Client: The site that interests me centres on a loop glycine, a residue with no side chain to shield its backbone. It belongs to DNA primase from an unclassified Dyella, and my binder is an antibody Fv.

Target: MTFRTINESTLPRNWRKRLPRPMDYYPSELRALRRTYPGGIEGHCPFCGDRHRALKVDLRGAERHWRCFACDQQGDIVDFHHRKAGLSFESAVLSLMEMR

Starting Fv: VH: DVQLQESGPSLVKPSQTLSLTCSVTGDSISRDVWSWIRKFPGNRLEYMGYVSYTGYTYYNPSLKSRISITRDTSKNQYYLDLNSVTTEDTATYYCANGDLSYWGQGTLVTVSA VL: DIVLTQSPATLSVTPGNSVSLSCRASQSVSRFLHWYQQKSHESPRLLIKYASTLESGIPSRFSGSGSGTDFTLSINSVETEDFGMYFCQQFKGSLKTFGGGTKLEIK

This is the structural model for those sequences.
């Protein structure tokens, strides 16, 4: 049995640097968006029934990580997008790069 | 190498639940996004929804609370349940991956009294 | 919903001639558009991905172009096996939508 690996061969080498900034992406994707100090945003988690802004994005961290404190799902911006848009990893990266 | 195969009843009575199975071979369903699509008489295609590899689901708003997509990773299968069907749900039902690059052969489901 | 409008609805062609099929989106989908062929009693077959990339195993007489809202599928020198339905499909977001299709038929 061979596990399928994510095929990055069609992506530019520097694709990670060509992703949108969190504030250029999350406002259109989160409901009830609110900024938090000293460097975060929060909103309703689109992946569960949360209505208490349980999804938090830390803008100060090196990876710009998000986590929902209601359902414990988490990841980076690509993890968020592929999950919410129902796309493969490669398609999600390509979609995000168009938003930059 | 990835193959998808729909199975389930071909005839369902109005008000009942339409239940279909998609069996996937050649890849693990825990690594992709898995979709249901249907084609009505007259060649109109409608995307129904997906289940992600983490178990998150998305449903077409037109189907609202009637639809449920679930999976069983140990059987490498995922499922469609469509509640309270009417004759307008008569269609050919397809399973496919998230990018819609691999499709099953389709199964015609007729909703008739 | 992003509406995809395909034209013409039916296209009659003599084998050997070239044709172009149109797909127009109600709002930009960038290049996140696929083209499919569906013959009678078959499942959809992916032809062109990301608006212009030919899928492996698809004859080079098929090509795609466009981005944003206007997309074209071209078939150079149509062959008899090319007759059937052609659909465009956008995948910009969670809700994927399909065009109404173009029927390619023998003249």

Consultant: That is target G86. The heavy chain (HC) meets its loop and the preceding helix, while the light chain (LC) reaches from the loop to target S95 and E98 on the following helix. Numbering is sequential along each chain. All structures here are computed, and each change in binding reflects how a model scores the predicted interface, with nothing measured.

Client: What happens with HC S28G, HC V33T and LC F32L?

Consultant: They are predicted to improve binding, and this variant becomes the parent for further mutations. In CDR-L1, leucine lies against target S95 and E98 as phenylalanine does. In CDR-H1, HC T33 still covers target G86, and HC 28 makes no lasting contact. Such similar contacts leave the gain unexplained.

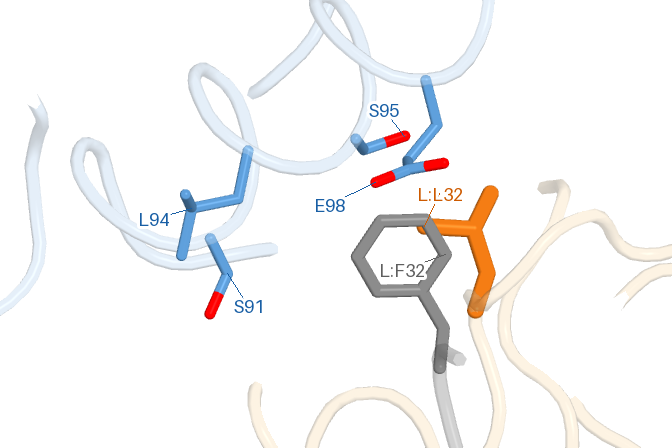
LC F32L near target S91, L94, S95 and E98, with the old side chain gray, the new orange and the target blue. The close-ups each come from a single predicted structure, whose polar contacts are dashed; the text goes by what most predictions agree on, which may be fewer bonds.

Client: And HC Y50W, in CDR-H2?

Consultant: A predicted loss. Tryptophan still rests on target A85 and G86, but tyrosine's hydrogen bonds to the backbone of target R83 and K84 disappear and the Fv shifts. The double ring may be too bulky here.

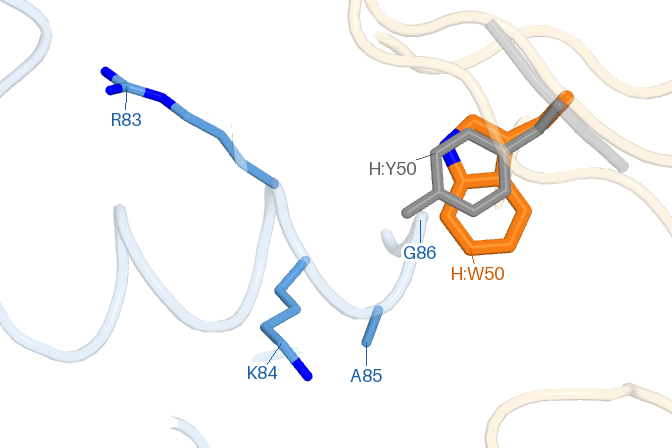
HC Y50W beside target R83 through G86.

Client: What about HC Y50R, HC G98Y and LC L32Y?

Consultant: That variant is far inferior by the score, with no reliable placement on the target. HC G98, in CDR-H3, only grazes target G86 and L87 in the parent, so a tyrosine might crowd the loop, though either other mutation could be responsible.

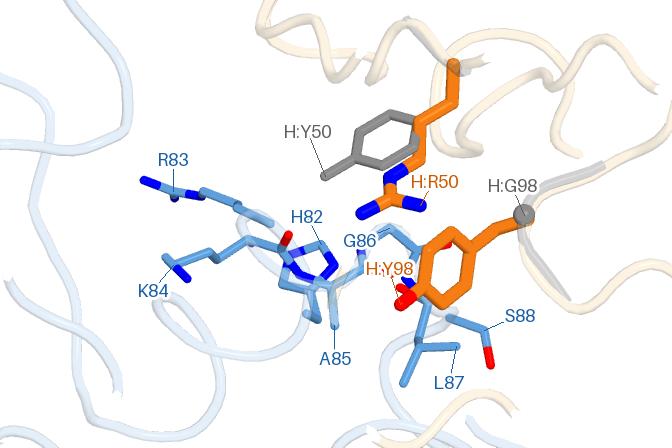
HC Y50R and G98Y overlaid on the parent's pose, near target H82 through S88.

Client: How do HC S30T, LC L32V and LC E55A fare?

Consultant: They are predicted to be very damaging, and the binding mode becomes uncertain. Only LC 32 steadily touches the target in the parent, so perhaps the shorter valine reaches the helix poorly.

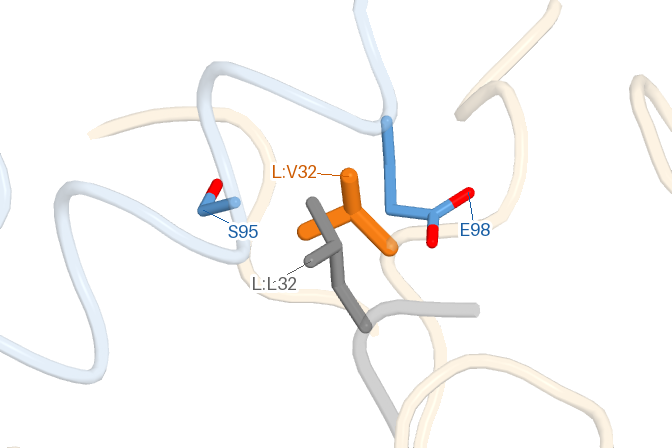
LC L32V with target S95 and E98.

Client: What does HC Y50F do?

Consultant: It is predicted to be advantageous and is carried forward. The ring stays against target A85 and G86, while the backbone hydrogen bonds go with the hydroxyl. Tryptophan also lacks those bonds, so I infer that ring fit matters more than hydrogen bonding here.

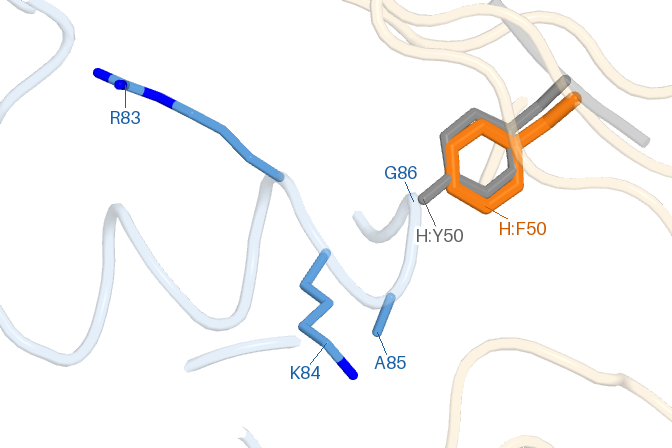
HC Y50F beside target R83 through G86.

Client: And HC F50I, Y53R and Y56F, all in CDR-H2?

Consultant: A large predicted loss, without a dependable structure. Isoleucine removes the flat ring over the loop, and arginine brings positive charge near target R83. HC Y56, which leans on target F47 and K84 in the parent, loses its hydroxyl. Any of these could contribute.

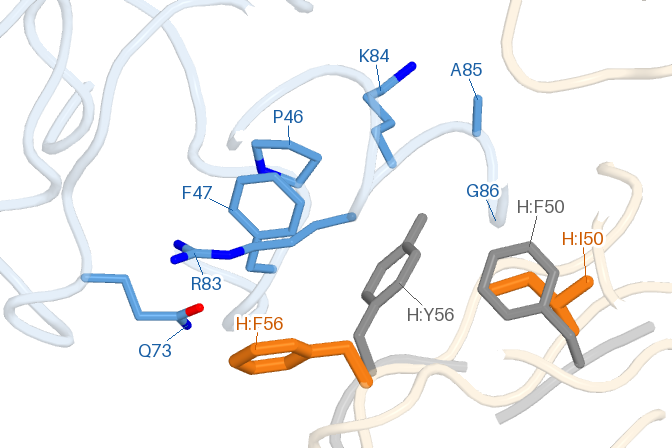
HC Y56F and F50I near target P46, F47 and R83 through G86.

Client: What of HC T33S, HC S52F and LC F91W?

Consultant: This variant outperforms the parent in silico and replaces it. HC S33 adds a hydrogen bond to the backbone of target G86. HC 52, previously without a stable contact, now covers target H82, R83 and G86. In CDR-L3, tryptophan keeps the contact with target L87, reaches target S91 and hydrogen-bonds to target S95, using a ring NH that phenylalanine lacks. LC Y50 loses its packing against target S91. All three mutations add contacts, so none earns sole credit.

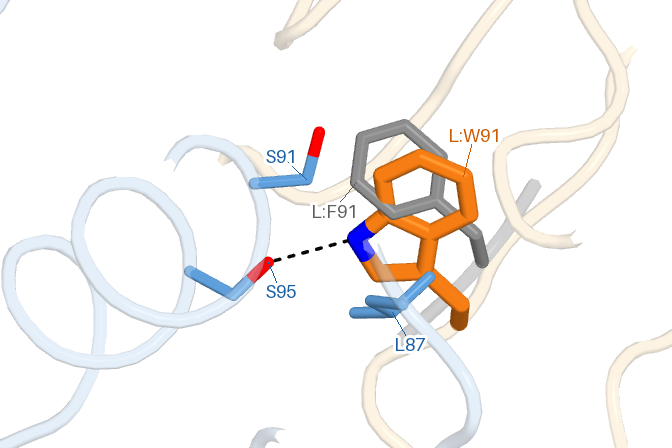
LC F91W with target L87, S91 and S95.

Client: Does HC D27I matter?

Consultant: It is predicted to be tolerated, with essentially no change, so the parent stays. Neither side chain at this CDR-H1 position engages the target consistently.

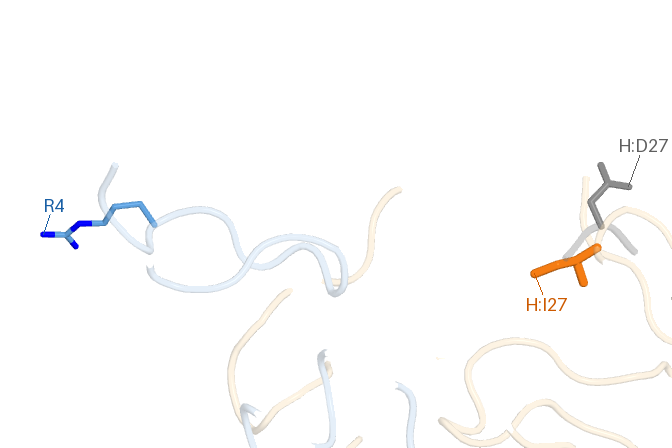
HC D27I with target R4.

Client: How about HC F52S, LC R31D and LC K96A?

Consultant: They are predicted to impair binding severely, and no trustworthy pose emerges. They remove the HC 52 ring and the lysine that bonds to the backbone of target A85. They also replace the arginine that forms a salt bridge to target E98 with a like charge, which probably repels it.

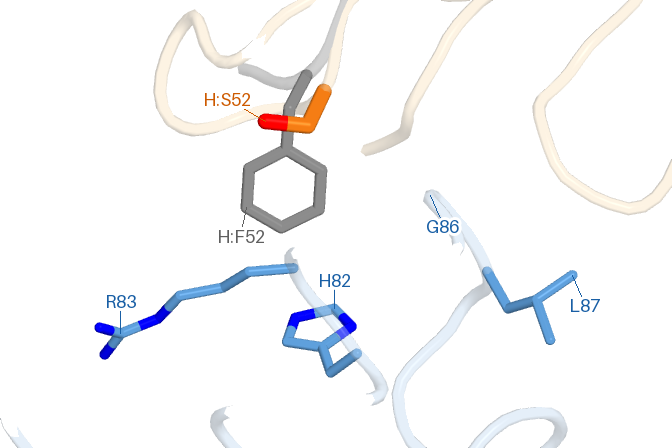
HC F52S overlaid on the parent's pose, near target H82, R83, G86 and L87.

Client: And HC D32N, HC F52D and LC W91F?

Consultant: About level by the score, so they are not kept. HC D52 trades broad ring contact for a salt bridge to target R83, which HC Y53 and T54 now also engage. The hydrogen bonds from LC 91 to target S95 and HC S33 to target G86 vanish, and HC 32 remains uninvolved. The gains around the arginine may offset those losses.

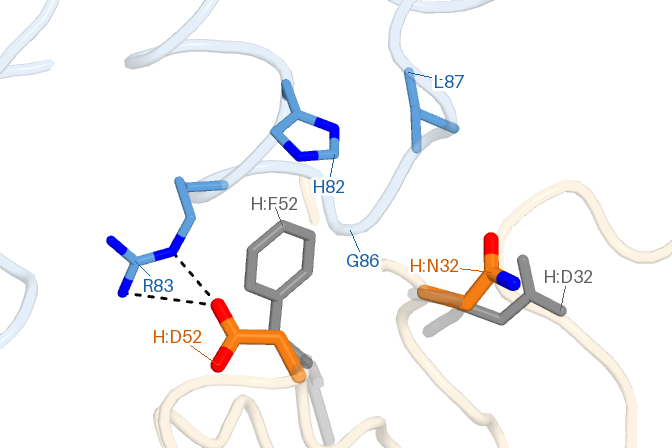
HC F52D and D32N near target H82, R83, G86 and L87.

Client: What comes of HC S33T, HC F50W and LC Y50I?

Consultant: The variant underperforms badly in silico. HC T33 keeps serine's contacts, and HC W50 extends to target K84, but LC K96 loses its bond to target A85. In CDR-L2, isoleucine still touches target L94 but cannot make tyrosine's hydrogen bond to target S91. Tryptophan's earlier result makes it one suspect.

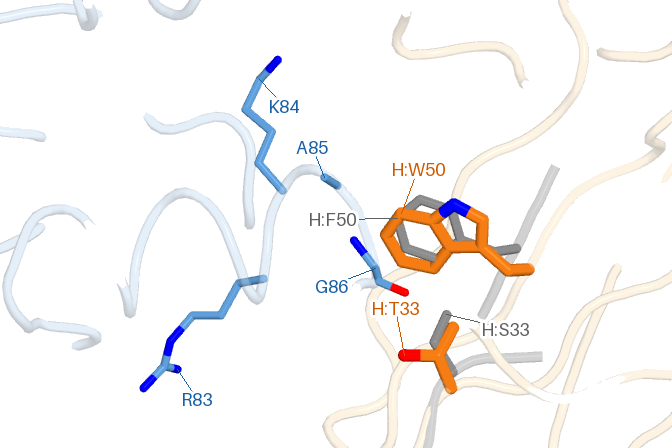
HC F50W and S33T beside target R83 through G86.

Client: Suppose we take HC S30G, F50R and F52P?

Consultant: That gives a large predicted loss. The Fv shifts, and HC R50 bonds to the backbone of target A85 while LC K96 no longer does. Proline merely brushes target R83, and HC 30 stays out of contact. Losing both rings over target G86 is a plausible cause.

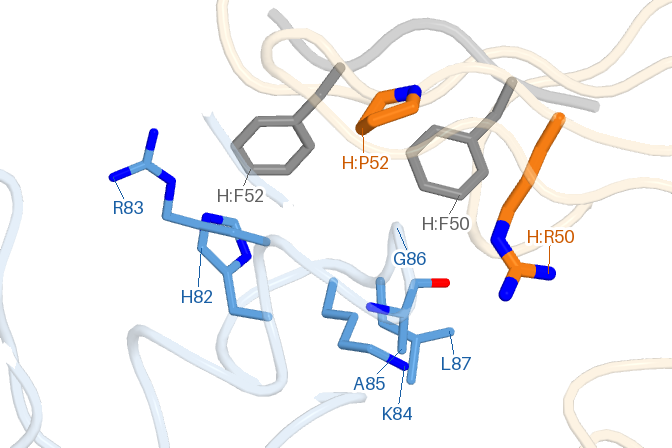
HC F50R and F52P near target H82 through L87.

Client: What about HC S33K, LC L32I and LC Y50S?

Consultant: They are predicted to be highly damaging, leaving the pose unresolved. Lysine may not fit where serine meets target G86, and LC S50 is probably too short to replace tyrosine against target S91 and L94. Isoleucine's effect cannot be separated out.

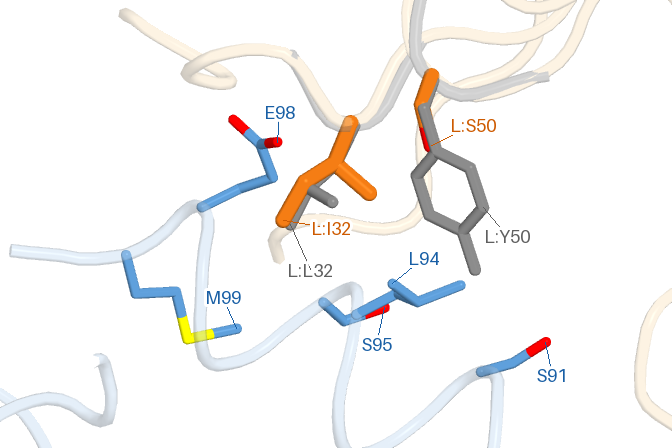
LC Y50S and L32I overlaid on the parent's pose, near target S91, L94, S95 and E98.

Client: And HC F50N, HC D99E and LC W91F?

Consultant: Far inferior by the score, with no convincing complex. In the parent, HC D99 in CDR-H3 hydrogen-bonds to target S88 and S91, a geometry that glutamate's extra carbon could upset. The HC 50 ring goes too. LC W91F also appears in a neutral variant, so it seems a less likely cause.

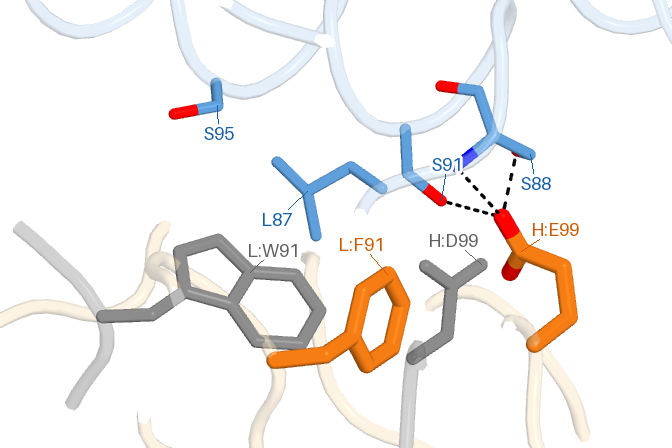
HC D99E and LC W91F with target L87, S88, S91 and S95.

Client: How do HC F52Y, LC Y50L and LC K96S compare?

Consultant: They are predicted to impair binding greatly. HC Y52 gains a hydrogen bond to target H82 but leaves target G86. LC L50 still meets target L94 without bonding to target S91, and LC S96 no longer reaches target A85. The lost polar contacts may outweigh the new one.

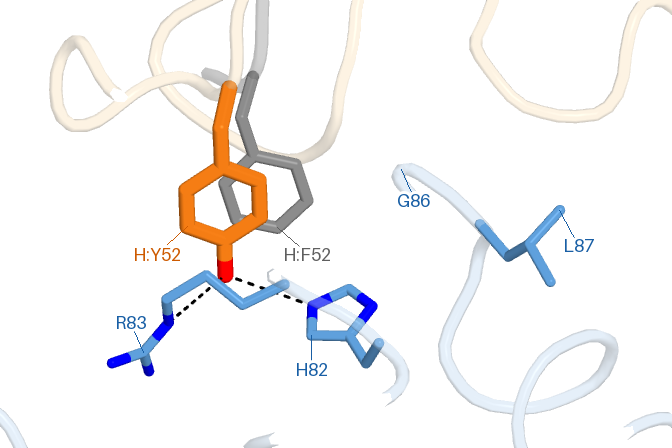
HC F52Y near target H82, R83, G86 and L87.

Client: What of HC R31W, HC F52L and LC L32Y?

Consultant: A steep predicted loss. HC W31 newly touches target R4, and LC Y32 adds a bond to the backbone of target S95, but HC L52 retains only target R83. Reduced coverage of the loop, or extra bulk at LC 32, might be responsible.

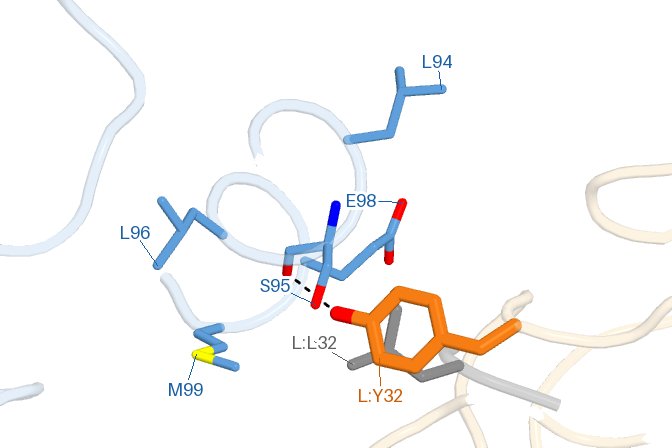
LC L32Y near target L94, S95, E98 and M99.

Client: And LC L32F alone?

Consultant: It underperforms in silico, so leucine stays. Phenylalanine meets the same target S95 and E98, but LC S30 and R31 stop packing against the glutamate. The ring may hold its neighbours away, which suggests that leucine contributes to the first variant's gain.

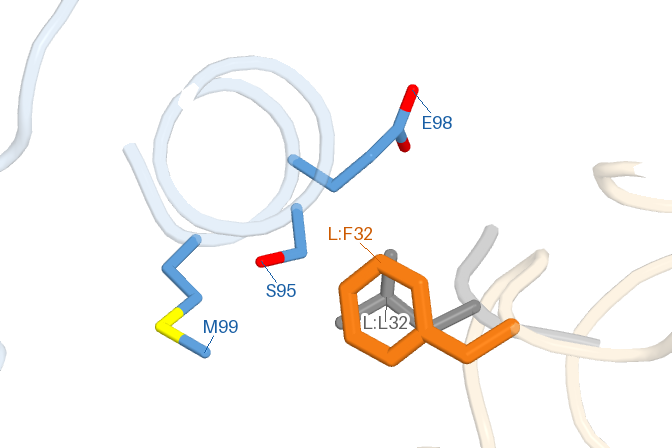
LC L32F with target S95, E98 and M99.

Client: Which design comes out best overall?

Consultant: The one carrying HC S28G, V33S, Y50F and S52F with LC F32L and F91W. It is far superior to the start by the score, and its interface is confidently predicted.

Final Fv: VH: DVQLQESGPSLVKPSQTLSLTCSVTGDGISRDSWSWIRKFPGNRLEYMGFVFYTGYTYYNPSLKSRISITRDTSKNQYYLDLNSVTTEDTATYYCANGDLSYWGQGTLVTVSA VL: DIVLTQSPATLSVTPGNSVSLSCRASQSVSRLLHWYQQKSHESPRLLIKYASTLESGIPSRFSGSGSGTDFTLSINSVETEDFGMYFCQQWKGSLKTFGGGTKLEIK

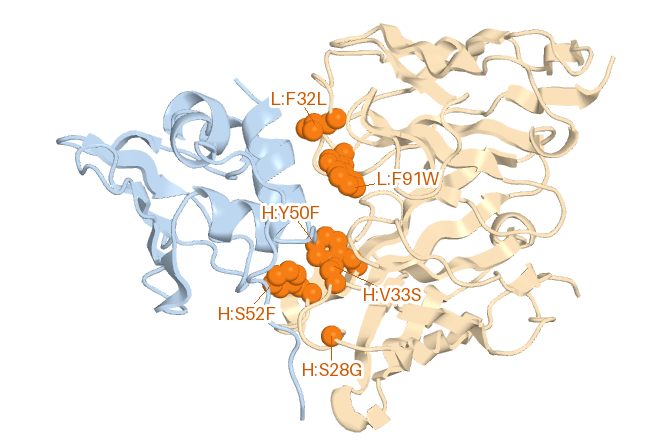
The final complex, with the target pale blue, the binder pale orange and side chains that differ from the start as orange spheres.

Client: So what does this target want from a binder?

Consultant: The predictions favor a close fit around target G86, with phenylalanine at HC 50, a small hydroxyl residue at HC 33, and phenylalanine at HC 52, where an aspartate facing target R83 may be an alternative. Along the following helix they favor leucine at LC 32 and an aromatic at LC 91.

They also favor keeping the polar partners: HC D99 for target S88 and S91, LC Y50 for target S91, LC K96 for the backbone of target A85, and LC R31 for target E98. That evidence comes from combined mutations, as does the case against large residues at HC 33 and 98 or non-aromatic ones at HC 50. The clearest choices to avoid, each a predicted loss on its own, are tryptophan at HC 50 and phenylalanine at LC 32.